Target, a ThiS family protein from unclassified Chloroflexota: MNVLVEFAGISRVLTGVRDLPFSLEPGTSYRDLIRQLGTRFPALVGQVITPDGDALIPENKIALNGRRMIQESEMDTFPCEGDRLVLMSILAGG

Starting nanobody (both chains numbered sequentially): QVQLVESGGGLVQAGGSLRLSCAASGSISDVIFMGWYRQAPGKQRELVAAIFSDGSTIYADSVKGRFTLSRDNAKNTVYLQMNSLKPEDTAVYYCNVDKGPQYWGQGTQVTVSS

Computed backbone of the complex, before any changes:
């Protein structure tokens, strides 16, 4: 299963890339993806991803296909083939 | 890089409407999204709406169903149609372009009186 992850704002700065295609095994949840992102880009941990590596710090969201933000209650649900996932912040600091 | 010019703010009674415009100049290729954030006094600047490169849009829950973001690609301009305005919508509205680095307009005041 293939998804595209795009990095907006501070996530782009911390990762150094605009986007990255992911080939995910079946049964990979959003929580699992967050863990993979933290492993792939350690700079996200503590800034965008919680120190435990399994959740987003609350200001940071995954926007699904430009339609909605993935809610905390949905983190154990699964992305689909061809999904576009934007890692972004709903707050902008000065 | 990218320069942004907002217009359309003002004073309006609750239940009223305003349309904000933001014209972008410079290169907007490789943009992740364009849109609007807002900042009320004593609060952080928060997302209102964003339009992505494929034309899809997202909205903050507090404005969903009342605000509509659209883009005129020929003019490199985004529009925020704000309907059914409420006093809690009172804020400075900032146009934003996110290419990784973020670019901001100077802000336009929207004031909704009860």
């Amino acid at each position: 299963m293939n998804v595209l992850v795009e990095f907006a704002g501070i996530s782009r700065v911390l990762t150094g890339v605009r986007d990255l295609p992911f080939s995910l095994e079946p049964g990979t949840s959003y929580r699992d993806l967050i863990r993979q992102l933290g492993t792939r880009f350690p700079a996200l941990v503590g800034q965008v991803i919680t120190p435990d590596g399994d959740a987003l710090i609350p200001e940071n969201k995954i926007a699904l296909n430009g339609r909605r933000m993935i809610q905390e209650s949905e983190m154990d649900t699964f992305p689909c083939e061809g999904d576009r996932l934007v890692l972004m912040s709903i707050l902008a600091g000065g | 890089q990218v320069q942004l010019v907002e217009s359309g703010g003002g004073l309006v009674q609750a239940g009223g409407s305003l349309r904000l415009s933001c014209a972008a100049s410079g290169s907007i290729s490789d943009v992740i999204f364009m849109g609007w954030y807002r900042q009320a006094p004593g609060k952080q600047r928060e997302l209102v709406a964003a339009i992505f490169s494929d034309g899809s849009t997202i909205y903050a829950d507090s404005v969903k169903g009342r605000f509509t973001l659209s883009r005129d690609n020929a003019k490199n301009t985004v529009y925020l149609q704000m309907n059914s305005l409420k006093p809690e919508d009172t804020a400075v509205y900032y146009c934003n372009v996110d290419k990784g680095p973020q670019y901001w307009g100077q802000g336009t005041q929207v004031t909704v009186s009860s």

All structures and outcomes here were computed, and none was measured in an experiment.

## Mutant 1: Ile58Ala and Gly100Ala

The nanobody's Ile58, in CDR2, lay against target Gly66, Arg67, Arg68, Met69 and Met88, while Gly100 in CDR3 grazed target Gly9 and Arg12. With alanine at both positions, predicted affinity was far lower, and no reliable binding mode emerged. Shortening the well-packed isoleucine is the obvious suspect, although the glycine's flexibility may also have mattered.

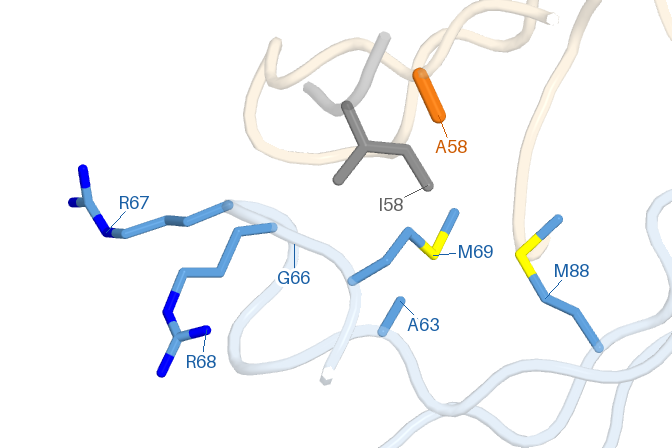
Ile58Ala beside target Gly66 to Met69 and Met88, with the old side chain gray, the new one orange and target residues blue. Throughout, dashed lines are the polar contacts of just the one model drawn; only those that persist from model to model count as bonds in the text.

## Mutant 2: Ile32Met and Phe52Gly

In CDR1, Ile32 rested on target Ala8, and the ring of CDR2's Phe52 covered target Gly66, Val86 and Met88. This mutant was predicted to bind much worse and could not be placed with confidence. Removing the ring probably left a nonpolar patch uncovered, but the methionine's share is unknown.

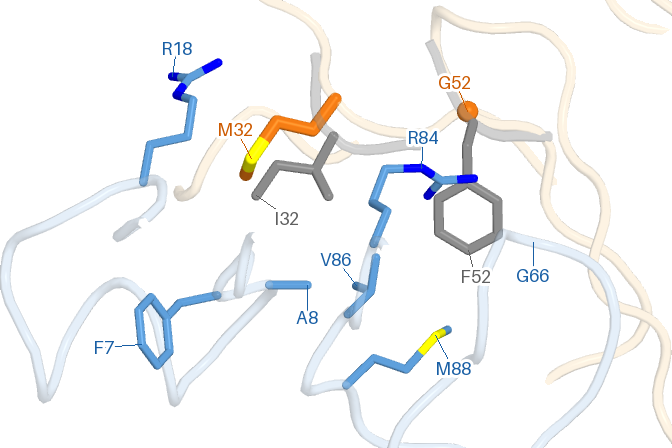
Ile32Met and Phe52Gly, overlaid on the incumbent's pose near target Ala8, Gly66, Val86 and Met88.

## Mutant 3: Phe52Leu and Asp98Glu

Leucine replaced the same ring, and glutamate replaced CDR3's Asp98, which sat on target Ala8 and hydrogen-bonded to the backbone of Gly9. The modelled interface deteriorated sharply, leaving no dependable pose. Both substitutions preserve general chemistry while changing shape, so one or both sites may need a close fit.

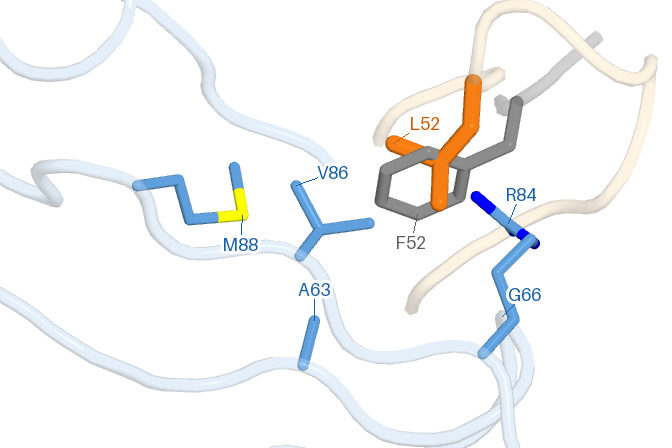
Phe52Leu near target Ala63, Gly66, Val86 and Met88.

## Mutant 4: Asp98Gln

This time Asp98 alone was changed, exchanging the short acid at target Ala8 and Gly9 for a longer, neutral amide. The result was a far poorer predicted binder with no settled orientation. With CDR3 as it then stood, the longer side chain may have been unable to keep the bond to Gly9.

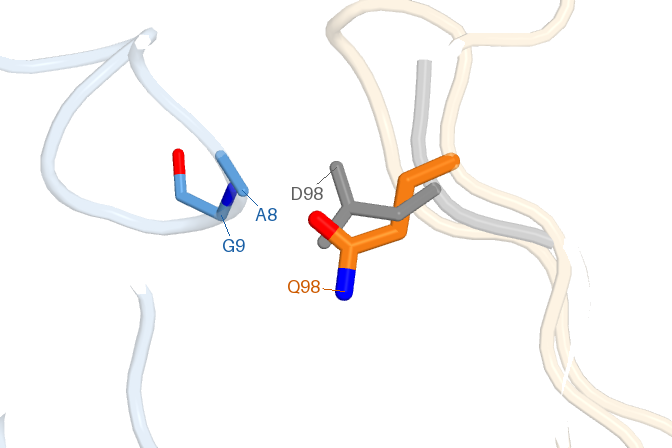
Asp98Gln, overlaid on the incumbent's pose beside target Ala8 and Gly9.

## Mutant 5: Phe33Leu and Phe52Val

CDR1's Phe33 contacted target Ala8 and Met88, sharing that methionine with Phe52. Making both aliphatic lowered predicted affinity greatly, and the complex became uncertain. Smaller hydrophobic groups probably could not cover the target's strands as the rings had, though the two effects cannot be separated.

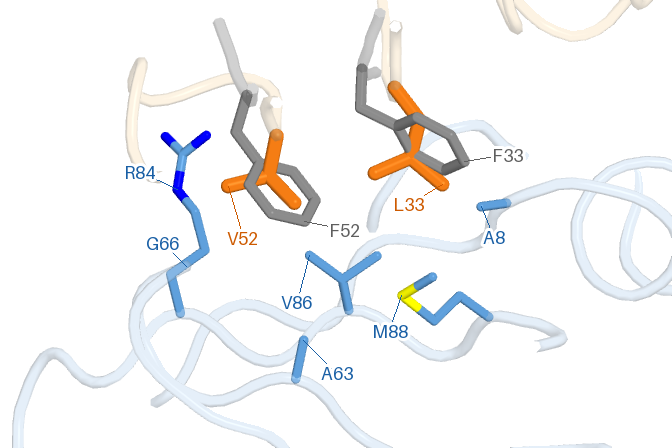
Phe33Leu and Phe52Val near target Ala8, Gly66, Val86 and Met88.

## Mutant 6: Asp30Lys

Asp30 in CDR1 leaned against Arg18 on a target loop and made a backbone hydrogen bond to it. The lysine mutant was predicted to bind worse. It kept the hydrogen bond but lost the packing, as might be expected of a positive side chain next to arginine.

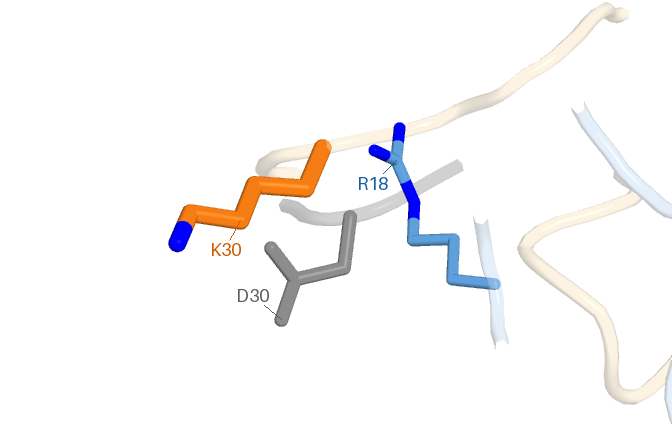
Asp30Lys beside target Arg18.

## Mutant 7: Phe33Ser

Small, polar serine took the place of the ring on target Ala8 and Met88. The modelled interface deteriorated. Ser33 made no lasting contact, and although the nanobody's Ile32 now reached target Arg12 and its Ile58 reached Ala63, these gains apparently did not make up for the missing ring.

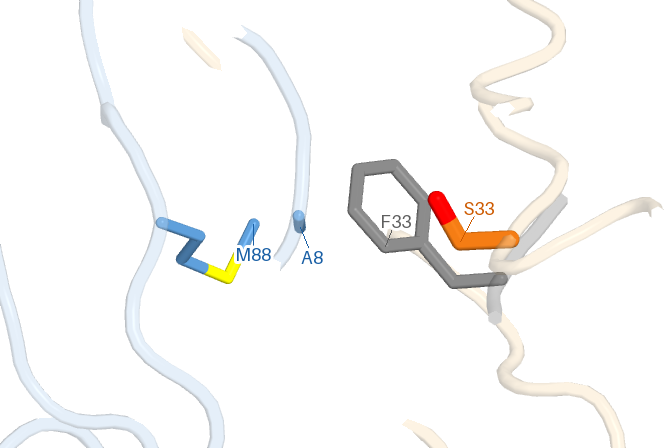
Phe33Ser near target Ala8 and Met88.

## Mutant 8: Phe33Glu

The same position over target Ala8 and Met88 next received an acid. Predicted affinity fell steeply, and no trustworthy pose remained. Beyond the loss of the ring, burying a carboxylate against nonpolar residues would probably be costly.

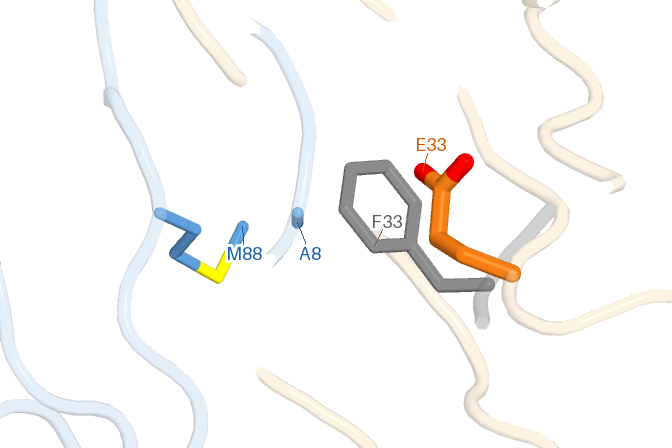
Phe33Glu, overlaid on the incumbent's pose at target Ala8 and Met88.

## Mutant 9: Asp30Glu

Here the nanobody's acid beside target Arg18 kept its charge and grew by one methylene. This was a poorer predicted binder. Like lysine, glutamate retained the backbone hydrogen bond and lost the packing, which suggests that aspartate's compact shape mattered as well as its charge.

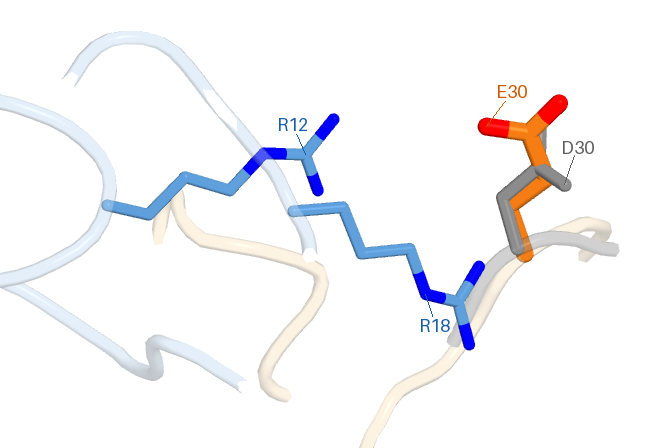
Asp30Glu with target Arg12 and Arg18.

## Mutant 10: Phe33Ile

Isoleucine put a branched hydrophobic group where Phe33 had met target Ala8 and Met88. The mutant was predicted to bind far worse, with its placement unresolved. Hydrophobicity alone seemed insufficient, pointing to a need for the flat ring. The contacts do not explain why isoleucine fared worse than serine.

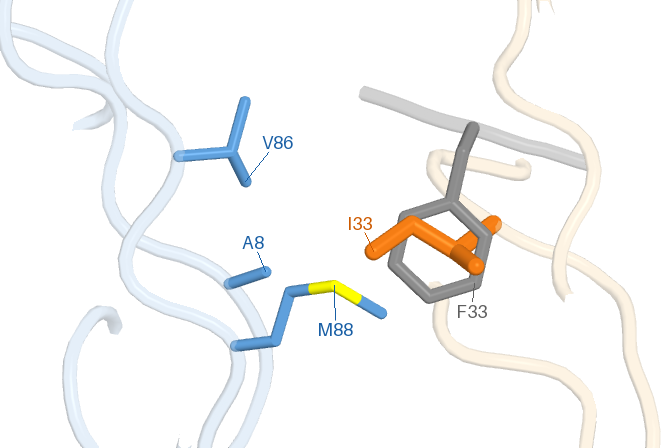
Phe33Ile near target Ala8, Val86 and Met88.

## Mutant 11: Gly100Asp, Pro101Arg and Gln102Asp

This stretch of CDR3 had been only loosely engaged. Gly100 brushed target Gly9 and Arg12, Pro101 had no steady partner, and Gln102 just reached Gly9. The modelled interface improved, and the triple mutant became the incumbent.

Asp100 made a backbone hydrogen bond to Arg12, which lies in a target helix. Arg101 lightly touched Arg12, Asp102 lightly touched both it and Gly9, and the unchanged Asp98 gained a salt bridge to Arg12. A more acidic, reshaped loop plausibly suited this arginine, but no single substitution can be credited.

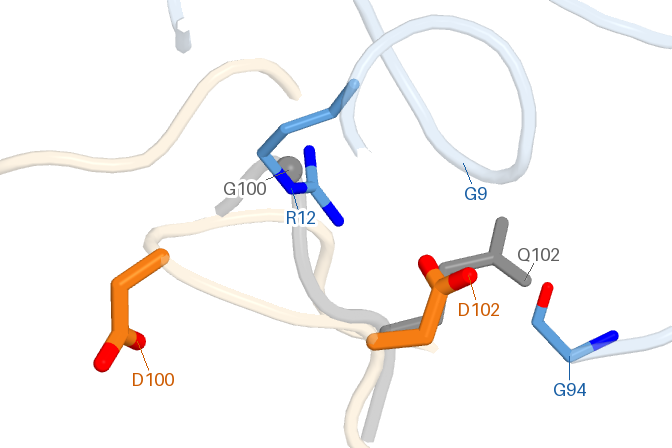
Gly100Asp and Gln102Asp near target Gly9, Arg12 and Gly94, with the previous nanobody overlaid on the new pose.

## Mutant 12: Val31Ala and Lys99Asn

Both nanobody residues were peripheral, with Val31 in CDR1 skimming target Arg18 and Lys99 in CDR3 skimming Arg12 and Arg18. Predicted affinity was lower than the incumbent's. Ala31 still just reached Arg18, and Asn99 gained a backbone hydrogen bond to Arg12. However, the salt bridge that the incumbent's Asp30 made with Arg18 disappeared, which may have contributed.

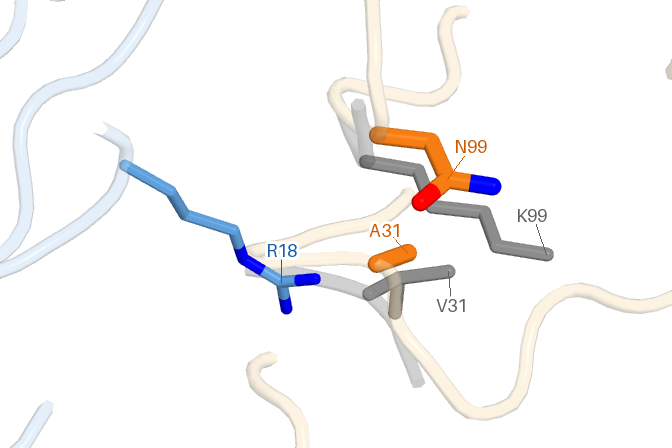
Val31Ala and Lys99Asn near target Arg18.

## Mutant 13: Asp54Asn and Asp98Gln

Asp54 in CDR2, originally salt-bridged to target Arg84, by now made only glancing contact with it and Asn65. Asp98 retained its contacts with target Ala8 and Gly9 and its salt bridge to Arg12. The double amide mutant was a better predicted binder and took over as the incumbent.

Asn54 hydrogen-bonded to the backbone of target Asn65, while the nanobody's Ser56 lost its own bond there and Phe52 gained packing on Ala63. Gln98 kept the Ala8 and Gly9 contacts and hydrogen-bonded to Arg12. The same glutamine had been very unfavorable in mutant 4. The remodelled CDR3 may have accommodated it, or Asn54 may have offset a cost.

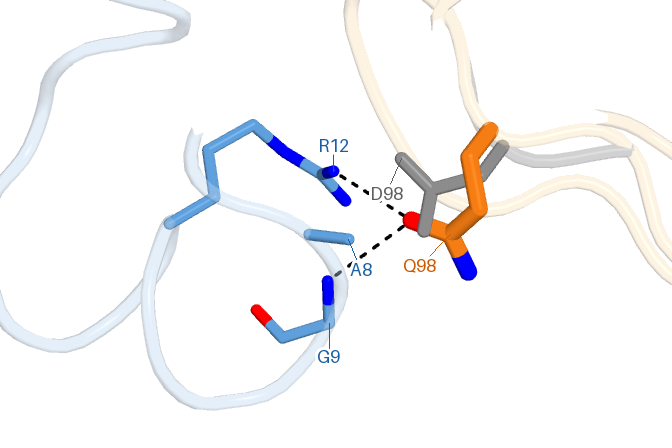
Asp98Gln with target Ala8, Gly9 and Arg12.

## Mutant 14: Ser56Gly

Ser56 in CDR2 pressed against target Gly66 and Arg67. With its side chain removed, the nanobody was predicted to bind better, and this substitution was carried forward too. Gly56 itself hardly touched Gly66, but neighboring Thr57 regained a main-chain hydrogen bond with that residue, and Ile58 picked up target Ala63. Glycine probably let CDR2 settle more closely against the target loop.

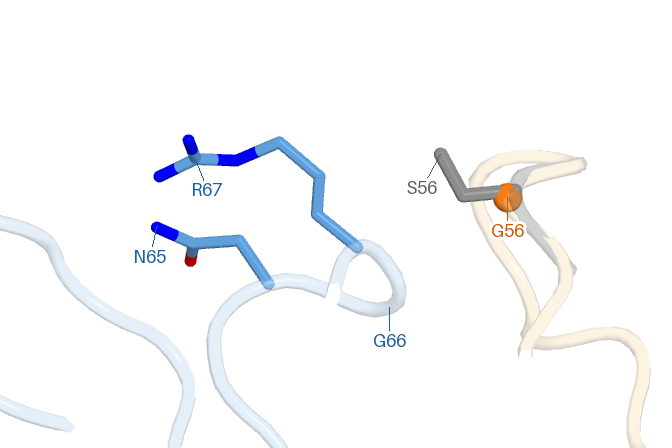
Ser56Gly beside target Asn65, Gly66 and Arg67.

## Mutant 15: Gly56Leu and Asp100Glu

Leucine replaced the new glycine at the edge of target Gly66, and glutamate replaced Asp100, which had its backbone hydrogen bond to target Arg12. The modelled interface deteriorated severely and yielded no convincing pose. Bulk at position 56 could have crowded the close approach of CDR2, though the longer acid may also have disturbed CDR3.

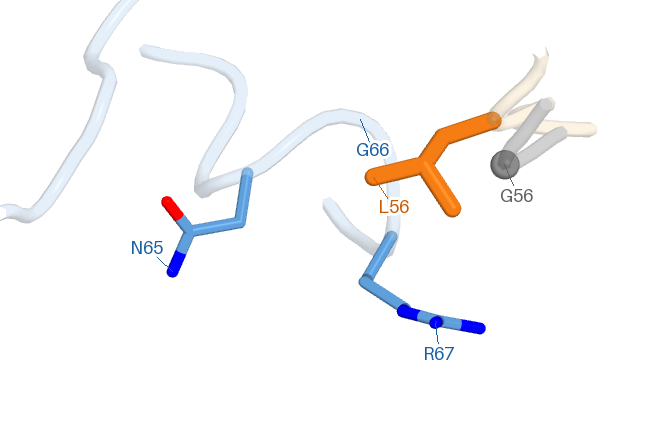
Gly56Leu beside target Asn65, Gly66 and Arg67.

## Mutant 16: Lys99Thr and Arg101Val

These basic CDR3 residues made only marginal contacts, Lys99 with target Arg12 and Arg18, and Arg101 with Arg12. Predicted affinity was essentially unchanged, so the incumbent stayed. Thr99 added a backbone hydrogen bond to Arg12, which Val101 merely grazed. Meanwhile the nanobody's Asp30 traded its salt bridge to Arg18 for packing, and Phe33 lost touch with target Val86. The gains and losses may have cancelled.

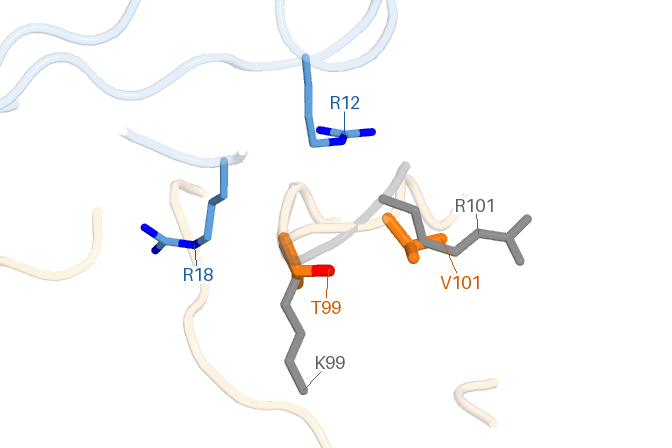
Lys99Thr and Arg101Val near target Arg12 and Arg18.

## Mutant 17: Phe52Arg

The nanobody's Phe52 now spanned target Ala63, Gly66, Val86 and Met88. Arginine there produced a much poorer predicted binder that could not be reliably positioned. A flexible, charged side chain probably suited this nonpolar patch badly, especially with target Arg67 and Arg84 nearby.

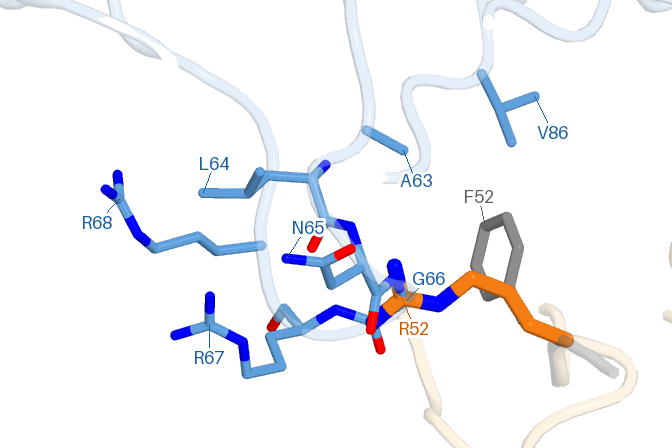
Phe52Arg, overlaid on the incumbent's pose near target Ala63 to Arg68 and Val86.

## Mutant 18: Asp30Ala and Asp100Glu

The nanobody's Asp30 held target Arg18 through a salt bridge and a backbone hydrogen bond, while Asp100 had its backbone bond to Arg12. The mutant was predicted to bind far worse. Neither new residue kept a steady contact. Elsewhere, Phe33 lost target Val86, Ser53 lost its hydrogen bond to Arg84, and Ile58 lost Ala63. Loosening both arginine contacts seems to have unsettled the wider interface, though each substitution's share is unknown.

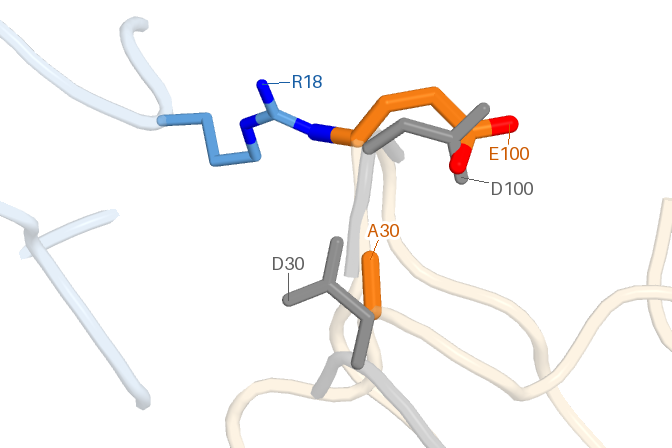
Asp30Ala and Asp100Glu with target Arg18, the incumbent overlaid on the new pose.

## The resulting design

The best design overall was mutant 14, which carried Asp54Asn, Ser56Gly, Asp98Gln, Gly100Asp, Pro101Arg and Gln102Asp. It was predicted to bind far better than the starting nanobody, with a confidently modelled interface.

Final sequence: QVQLVESGGGLVQAGGSLRLSCAASGSISDVIFMGWYRQAPGKQRELVAAIFSNGGTIYADSVKGRFTLSRDNAKNTVYLQMNSLKPEDTAVYYCNVQKDRDYWGQGTQVTVSS

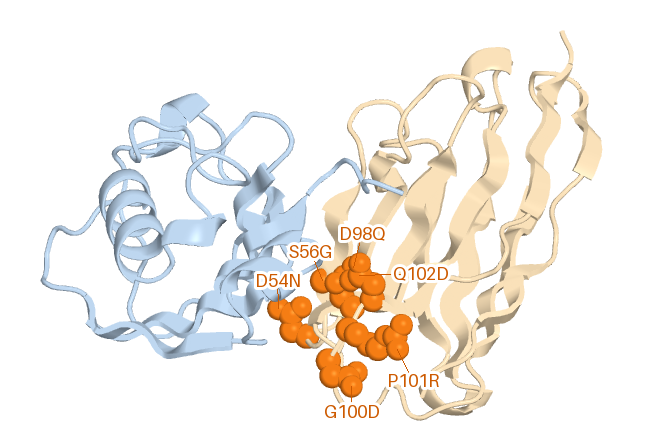
The final complex, with the target pale blue, the nanobody pale orange and side chains that differ from the start as orange spheres.

## What this target wants

The predictions favored aromatic rings at nanobody positions 33 and 52, covering target Ala8, Ala63, Gly66, Val86 and Met88. Smaller, aliphatic or charged replacements all fared worse, though at position 52 only arginine was tested alone. Ile58 extended this packing toward target Met69 and is probably worth keeping. Between 52 and 58, the preferred CDR2 had glycine at 56, with Asn54 and Thr57 bonding to the target backbone at Asn65 and Gly66.

Around the target's arginines, the predictions favored aspartate at position 30 for Arg18, and Gln98, Asp100 and Asp102 for Arg12, with Asp102 forming a salt bridge in the final model. Gln98 appeared in a favorable mutant only with the remodelled CDR3 and Asn54, while positions 99 and 101 tolerated threonine and valine together. Framework residues Tyr37, Gln44, Arg45, Leu47 and Trp104 held target Ser89 to Ala92 through packing and hydrogen bonds to its backbone, but were never varied.

The changes to avoid, on these predictions, are removing either ring, placing charge on the nonpolar patch, and lengthening or reversing the acid at position 30. Bulk at 56 and glutamate at 100 also look risky, although each was tested only alongside another substitution.